Mutational variants of a minibinder against DinI

The binder covers a largely nonpolar surface of DinI from Pasteurellaceae, formed by helices and neighbouring strands and bordered by charged side chains. All structures and changes in binding described here come from computation, not experiment.

Target sequence: MTATIDIRIANMQKMEENKFARMMEIVEQRVGEEFPQTIVRVRKSSSISDINVFGLGKEGKKTVAEFMESLFEEGSAFDELNDEYY

Starting binder: DNFTPAELEKLRKKAEKELNKLAAKINKKLKKVKTLKELRKFVKKVLKIIRKYYKIADKQSPSQKSVLEDVVDQFRYGVLLQQVVVLILIIMNN

The two are predicted to dock like this:
């Protein structure tokens, strides 16, 4: 059984539709890079935002959420893309 | 413990109402965040709020704690995803 990470994101920041779609592609890419043997789906939600994980055990949702929380740490991959760190 | 399902559902609804209002305020303030430094400060403030609610839940009876932790979890993940959206917006606009 192949593990699956399904992320639903509400457009609460009211992004223009094309930008919101591009944002979802970036989330999908970054989660897929961290969890390379999973099927990652990122979809727009009309109501709430949530993370649903299948096939990674009882702690799968927590593991994915902790990865996303790590994106805000200094020295992350995003620091390499943003040179305002100085 | 001696809490009925109806009492626990009332607790859940009350907690959901409170945290949904707080999430709306957080998401409104998120629109003003424009830099990675601002976002990191914002995330730390939200984490303190989340920790506060987990501590409140931890002080309750076992059945009430379980209900409240579920509500705080949903609040945490919903806000986290919106913070990730803002992170990516900052990167896309860089």
């Amino acid at each position: 059984m192949t593990a699956t990470i399904d992320i639903r994101i509400a457009n609460m920041q009211k992004m223009e539709e094309n930008k919101f779609a591009r944002m979802m592609e970036i989330v999908e890419q970054r989660v897929g890079e961290e969890f390379p043997q999973t099927i990652v789906r990122v979809r727009k939600s009309s109501s709430i935002s949530d993370i649903n994980v299948f096939g990674l055990g009882k702690e799968g949702k927590k593991t994915v959420a902790e990865f996303m929380e790590s994106l805000f740490e200094e020295g992350s991959a995003f620091d390499e893309l943003n040179d305002e760190y100085y | 413990d001696n809490f009925t399902p109806a009492e626990l559902e009332k607790l859940r609804k009350k907690a959901e109402k409170e945290l949904n209002k707080l999430a709306a305020k957080i998401n409104k303030k998120l629109k003003k965040v424009k830099t990675l430094k601002e976002l990191r400060k914002f995330v730390k403030k939200v984490l303190k709020i989340i920790r506060k609610y987990y501590k409140i839940a931890d002080k309750q009876s076992p059945s009430q704690k379980s209900v409240l932790e579920d509500v705080v979890d949903q609040f945490r993940y919903g806000v986290l995803l919106q913070q990730v959206v803002v992170l990516i917006l900052i990167i896309m606009n860089n």

The 94-residue binder lays its third helix along this surface, while its second helix meets target Phe72 and its first reaches target Met12. Mutations are always in the binder, and each variant is compared with its parent, the best design so far.

Here serine in place of Arg40, leucine in place of Val43 and tyrosine in place of Asn94 sharply lower predicted binding. In the parent, Arg40 hydrogen-bonds to the backbone of target Phe72 and Val43 rests against that residue. The variant cannot be placed reliably, perhaps because this second-helix anchor is disturbed.

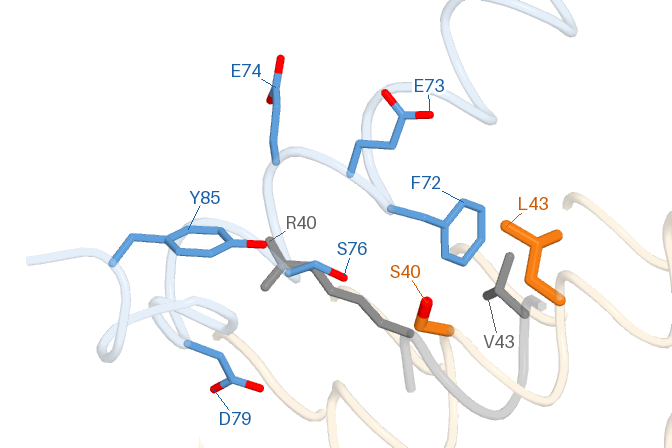
Serine in place of Arg40 and leucine in place of Val43 near target Phe72 and Glu74, with old side chains gray, new ones orange and target residues blue. These views use one predicted model apiece and draw its polar contacts as dashes; the discussion ignores those that don't recur across predictions.

If arginine replaces Leu36, tyrosine Arg76, valine Leu81 and glutamine Leu87, binding is likely to be far poorer. The mutations remove the charge paired with target Glu69 and alter two well-packed third-helix leucines, but no dependable complex emerges to show which matters.

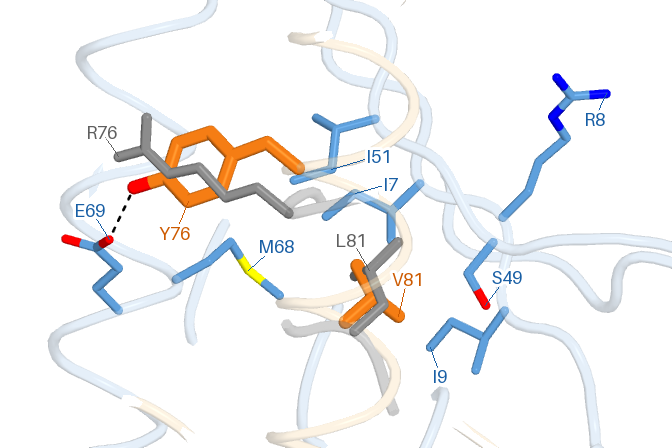
Valine in place of Leu81 and tyrosine in place of Arg76, near target Ile7 and Glu69.

Asparagine in place of Arg40, lysine in place of Arg76, histidine in place of Leu81 and tryptophan in place of Asn93 are expected to lower affinity greatly. The binding geometry is uncertain, though histidine may be too polar for the pocket that Leu81 fills between target Ile7, Ile51 and Met68.

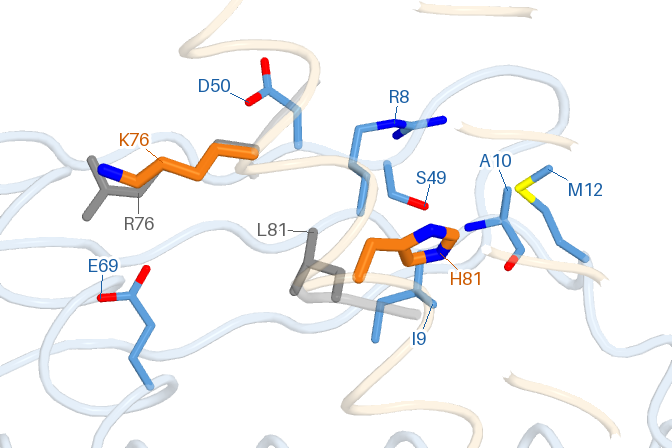
Histidine at 81 and lysine at 76, overlaid on the parent's pose near target Ser49 and Glu69.

In silico, leucine in place of Lys31 and methionine in place of Gln83 should raise affinity. On the first helix, Leu31 settles against target Gln13, which the lysine only grazes, and Met83 offers target Phe72 a less polar neighbour. Either could explain the gain, and this variant becomes the parent.

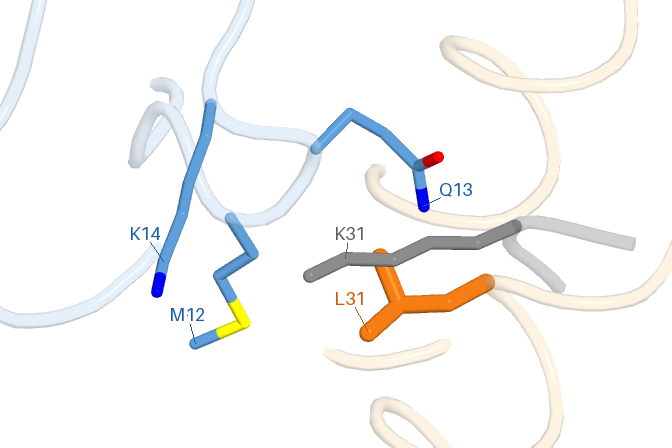
Leucine in place of Lys31, beside target Met12, Gln13 and Lys14.

Here threonine in place of Leu30, arginine in place of Tyr77, serine in place of Val86 and valine in place of Met92 lower predicted binding. Arg77 pairs with target Asp50 but sits near the like charge of target Lys61, and Val92 gives up most of methionine's packing around target Met23. These costs may outweigh Ser86's new hydrogen bond to target Gln13.

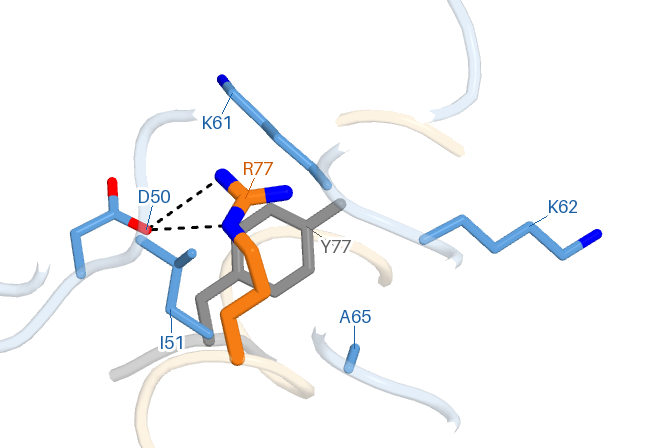
Arginine in place of Tyr77, near target Asp50 and Lys61.

If isoleucine replaces both Leu30 and Met83, leucine replaces Arg40 and tyrosine replaces Leu47, binding is likely to be much poorer. No reliable complex results. Leucine cannot reproduce Arg40's backbone hydrogen bond or its salt bridge with target Glu74, which may contribute.

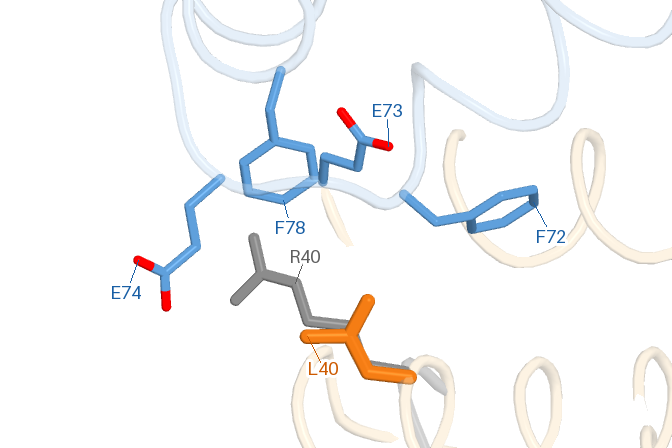
Leucine in place of Arg40, overlaid on the parent's pose near target Phe72 and Glu74.

Phenylalanine in place of each of Leu30, Leu81 and Leu87 is expected to lower affinity steeply. In the parent, Leu81 fills its pocket and Leu87 lies against target Leu71, Phe72 and Phe78. Rigid rings may crowd these sites, although the variant's placement is too uncertain to tell.

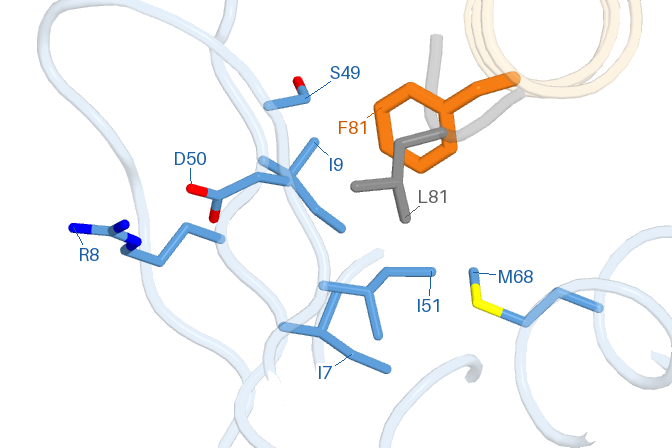
Phenylalanine in place of Leu81, near target Ile7, Ile51 and Met68.

In silico, tyrosine in place of Leu80 and valine in place of Leu81 should leave affinity about the same. Tyr80 keeps leucine's contacts and adds a hydrogen bond to target Glu69, while Val81 gains target Ile9 but loses target Asp50 and Met68. The effects may cancel, and the parent is retained.

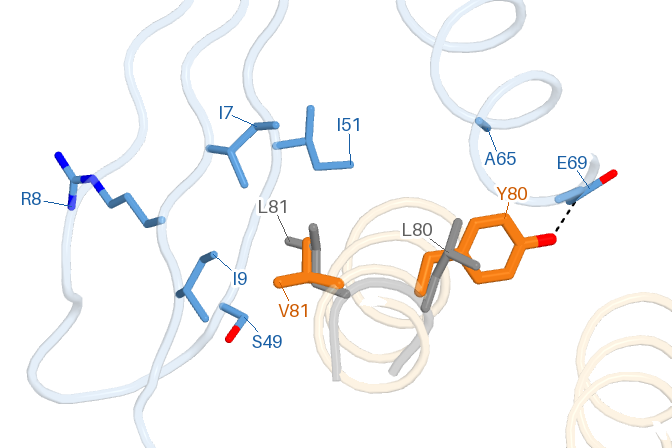
Tyrosine at 80 and valine at 81, near target Ile9, Ile51 and Glu69.

Here isoleucine in place of Val43, asparagine in place of Arg76 and methionine in place of Ile88 lower modelled binding. Ile43 and Met88 keep the existing packing partners, but the short, neutral Asn76 scarcely reaches target Glu69. The lost salt bridge is one possible cause, as is reduced packing by binder Leu89.

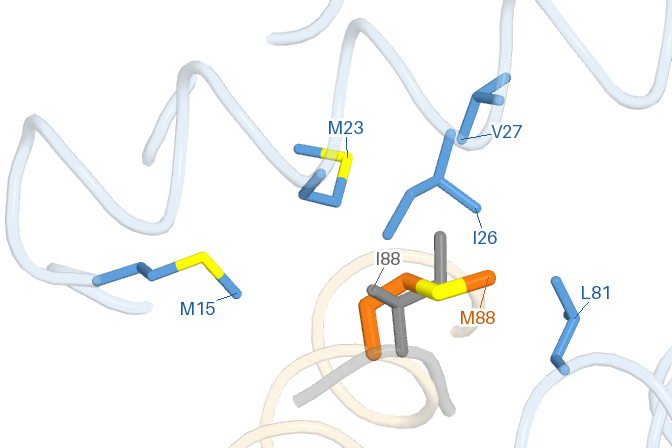
Methionine in place of Ile88, near target Met23 and Ile26.

If alanine replaces Arg40, glutamine replaces Arg76 and glutamate replaces both Gln74 and Leu81, binding is likely to be far poorer. The model finds no convincing arrangement. Plausibly, removing both arginine salt bridges while putting a charge into a mostly nonpolar pocket is too costly.

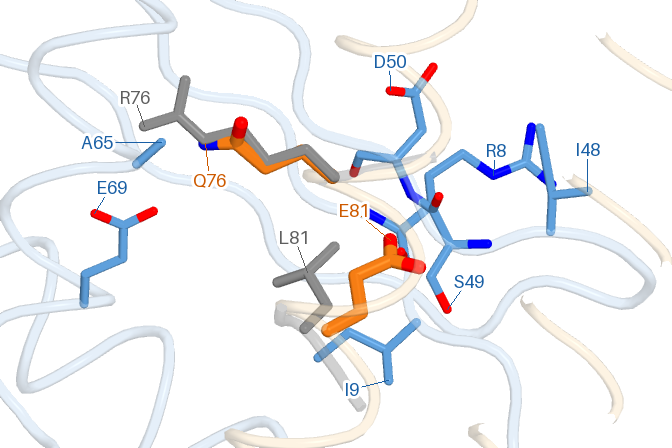
Glutamate at 81 and glutamine at 76, overlaid on the parent's pose near target Asp50 and Glu69.

Phenylalanine in place of both Gln74 and Leu81, valine in place of Ile88 and methionine in place of Asn94 are expected to lower affinity greatly. Phe81 stays at the pocket but loses target Asp50 and Ile51, and binder Gln82 loses its hydrogen bond to the backbone of target Ala10. The ring may keep the helix from seating properly.

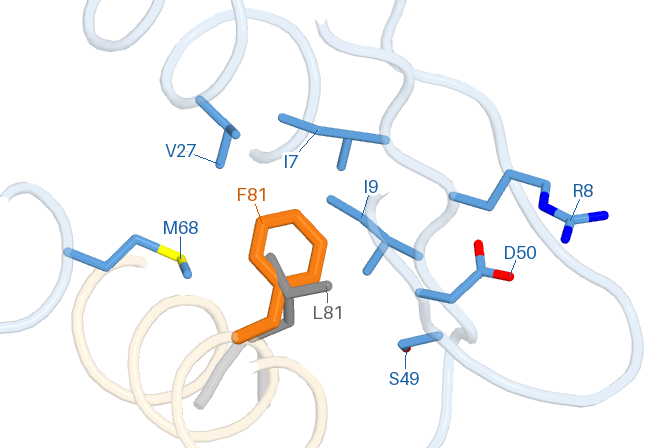
Phenylalanine in place of Leu81, near target Ile7, Ile9 and Met68.

In silico, isoleucine in place of Asn27 and tyrosine in place of both Arg76 and Leu87 should raise affinity. Ile27 gives target Met12 a nonpolar partner. Tyr76 trades the salt bridge with target Glu69 for a hydrogen bond, and Tyr87 leaves target Phe78 while bonding to target Glu74. Their contributions cannot be separated, and all three pass into the new parent.

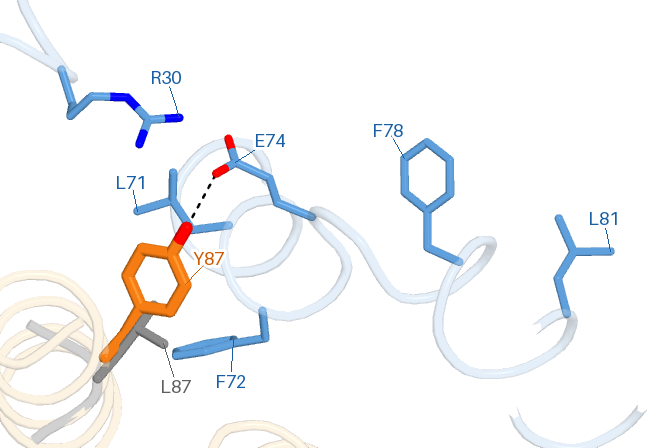
Tyrosine in place of Leu87, near target Phe72, Glu74 and Phe78.

Here glutamine in place of Glu38, arginine in place of Tyr76 and leucine in place of both Tyr77 and Tyr87 raise predicted binding. The two reversions restore the salt bridge with target Glu69 and packing against target Phe78. Leu77 adds contact with target Ile51 and Val64, suggesting a closer nonpolar fit, while Gln38 makes no lasting contact. This variant becomes the parent.

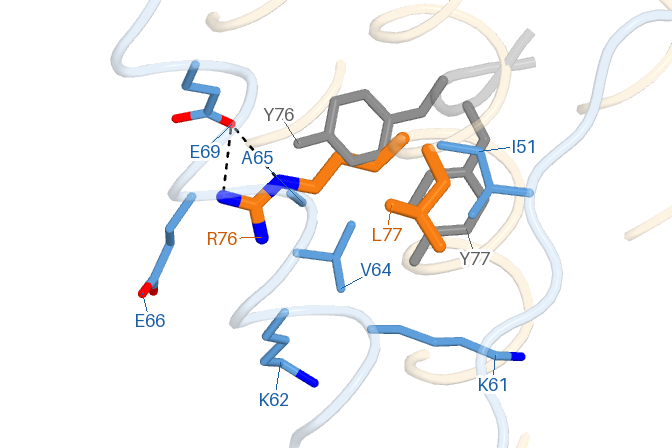
Leucine at 77 and arginine at 76, near target Ile51, Val64 and Glu69.

If valine replaces Asp73 and tyrosine replaces both Leu81 and Asn93, binding is likely to be much poorer. Tyr81 bonds to the backbone of target Arg8 but loses target Ile9 and Met68. Asp73's salt bridge with target Lys62 and Asn93's hydrogen bond to target Lys19 also disappear, so the penalty may be shared.

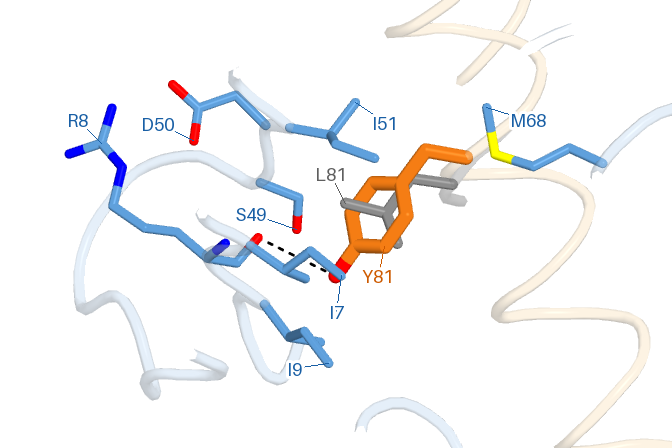
Tyrosine in place of Leu81, near target Arg8, Ile9 and Met68.

Glutamate in place of Asp70 and glutamine in place of Asn94 are expected to leave affinity essentially intact. The longer side chains lose a salt bridge with target Lys61 and a hydrogen bond to target Tyr86, respectively, suggesting that these peripheral contacts add little. Neither mutation is kept.

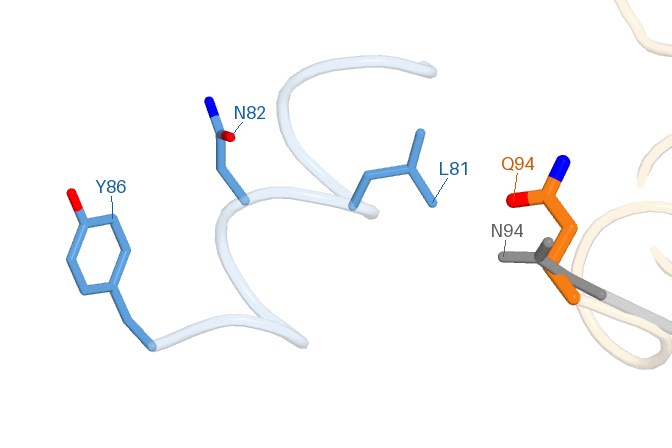
Glutamine in place of Asn94, near target Asn82 and Tyr86.

In silico, lysine in place of Leu47, valine in place of Leu80 and tyrosine in place of Leu81 should lower affinity sharply. Tyr81 again bonds to the backbone of target Arg8, but Val80 no longer reaches target Ala65, and binder Gln82 loses its hydrogen bond to target Ser49. A bulky ring may again be unsettling neighbouring contacts.

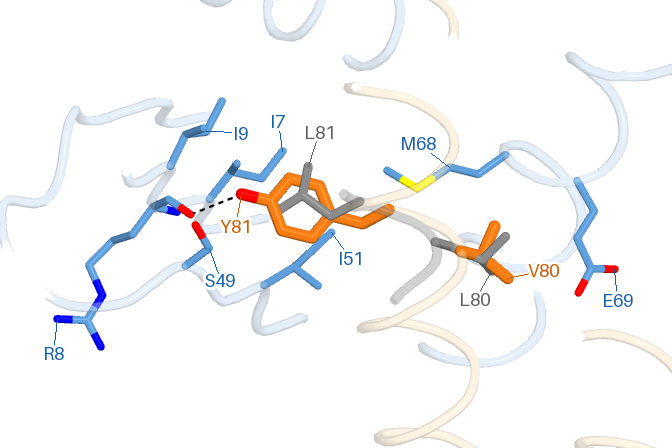
Tyrosine at 81 and valine at 80, near target Arg8, Met68 and Glu69.

Here lysine in place of Ala23, asparagine in place of Ile27, isoleucine in place of Leu81 and glutamine in place of Leu87 keep predicted binding roughly steady. Ile81 preserves most pocket contacts. Lys23 and Gln87 bond to the target backbone at Ser49 and Leu71, respectively, perhaps offsetting lost packing against target Phe78. The parent stands.

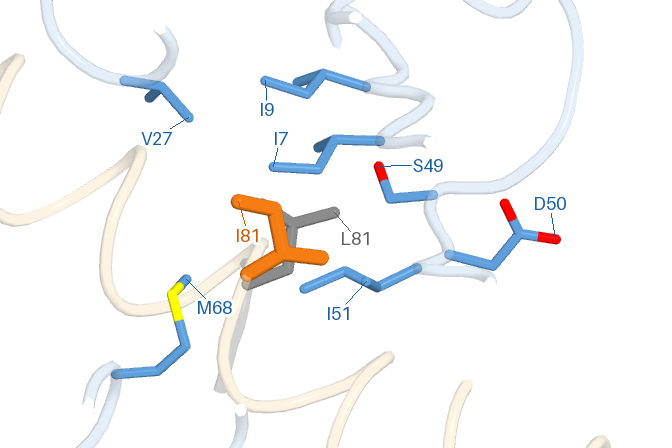
Isoleucine in place of Leu81, near target Ile7, Ile51 and Met68.

If glycine replaces Asp70 and serine replaces Gln82, binding is likely to be comparable. The salt bridge with target Lys61 and the hydrogen bond to target Ser49 are lost, so both appear dispensable. The parent is unchanged.

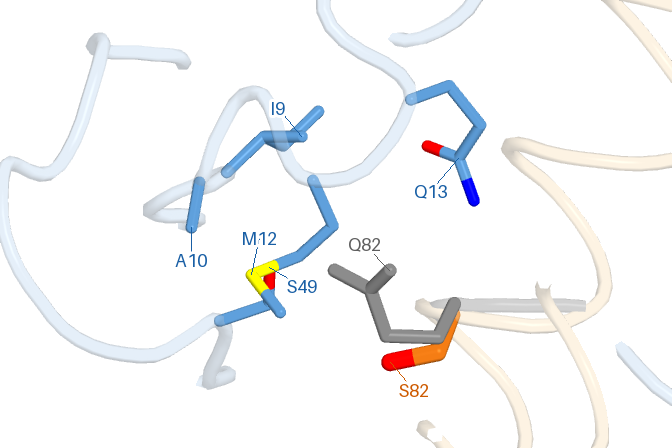
Serine in place of Gln82, near target Met12 and Ser49.

The best design overall carries isoleucine in place of Asn27, leucine in place of Lys31, glutamine in place of Glu38, leucine in place of Tyr77 and methionine in place of Gln83. It is predicted to bind far better than the start.

Final binder: DNFTPAELEKLRKKAEKELNKLAAKIIKKLLKVKTLKQLRKFVKKVLKIIRKYYKIADKQSPSQKSVLEDVVDQFRLGVLLQMVVVLILIIMNN

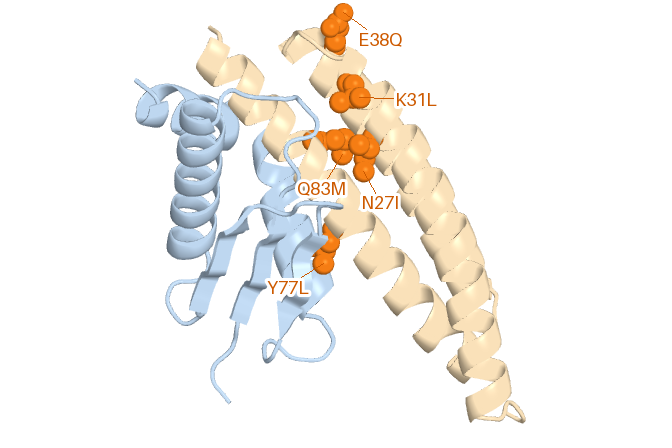
The final complex, with the target pale blue, the binder pale orange and side chains that differ from the start as orange spheres.

The predictions favor a largely aliphatic face on the binder's third helix, built from Leu77, Leu80, Leu81, Met83, Val84, Leu87, Ile88 and Met92, with nonpolar residues at binder positions 27 and 31 against target Met12 and Gln13. Binder position 81 appears to need leucine or a similar side chain: isoleucine and valine each occur in a variant that matches its parent, whereas every variant with a ring or a charge there fares far worse.

Around this core, the predictions favor binder Arg40 beside target Phe72 and Glu74, since every variant replacing it lacks a reliable complex, and a side chain at binder position 76 long enough to bond with target Glu69. The polar contacts of binder positions 70, 82 and 94 seem optional. Because the mutations come in groups, these preferences are inferences, and the best supported are to avoid removing Arg40 and to avoid aromatic or charged residues at binder position 81.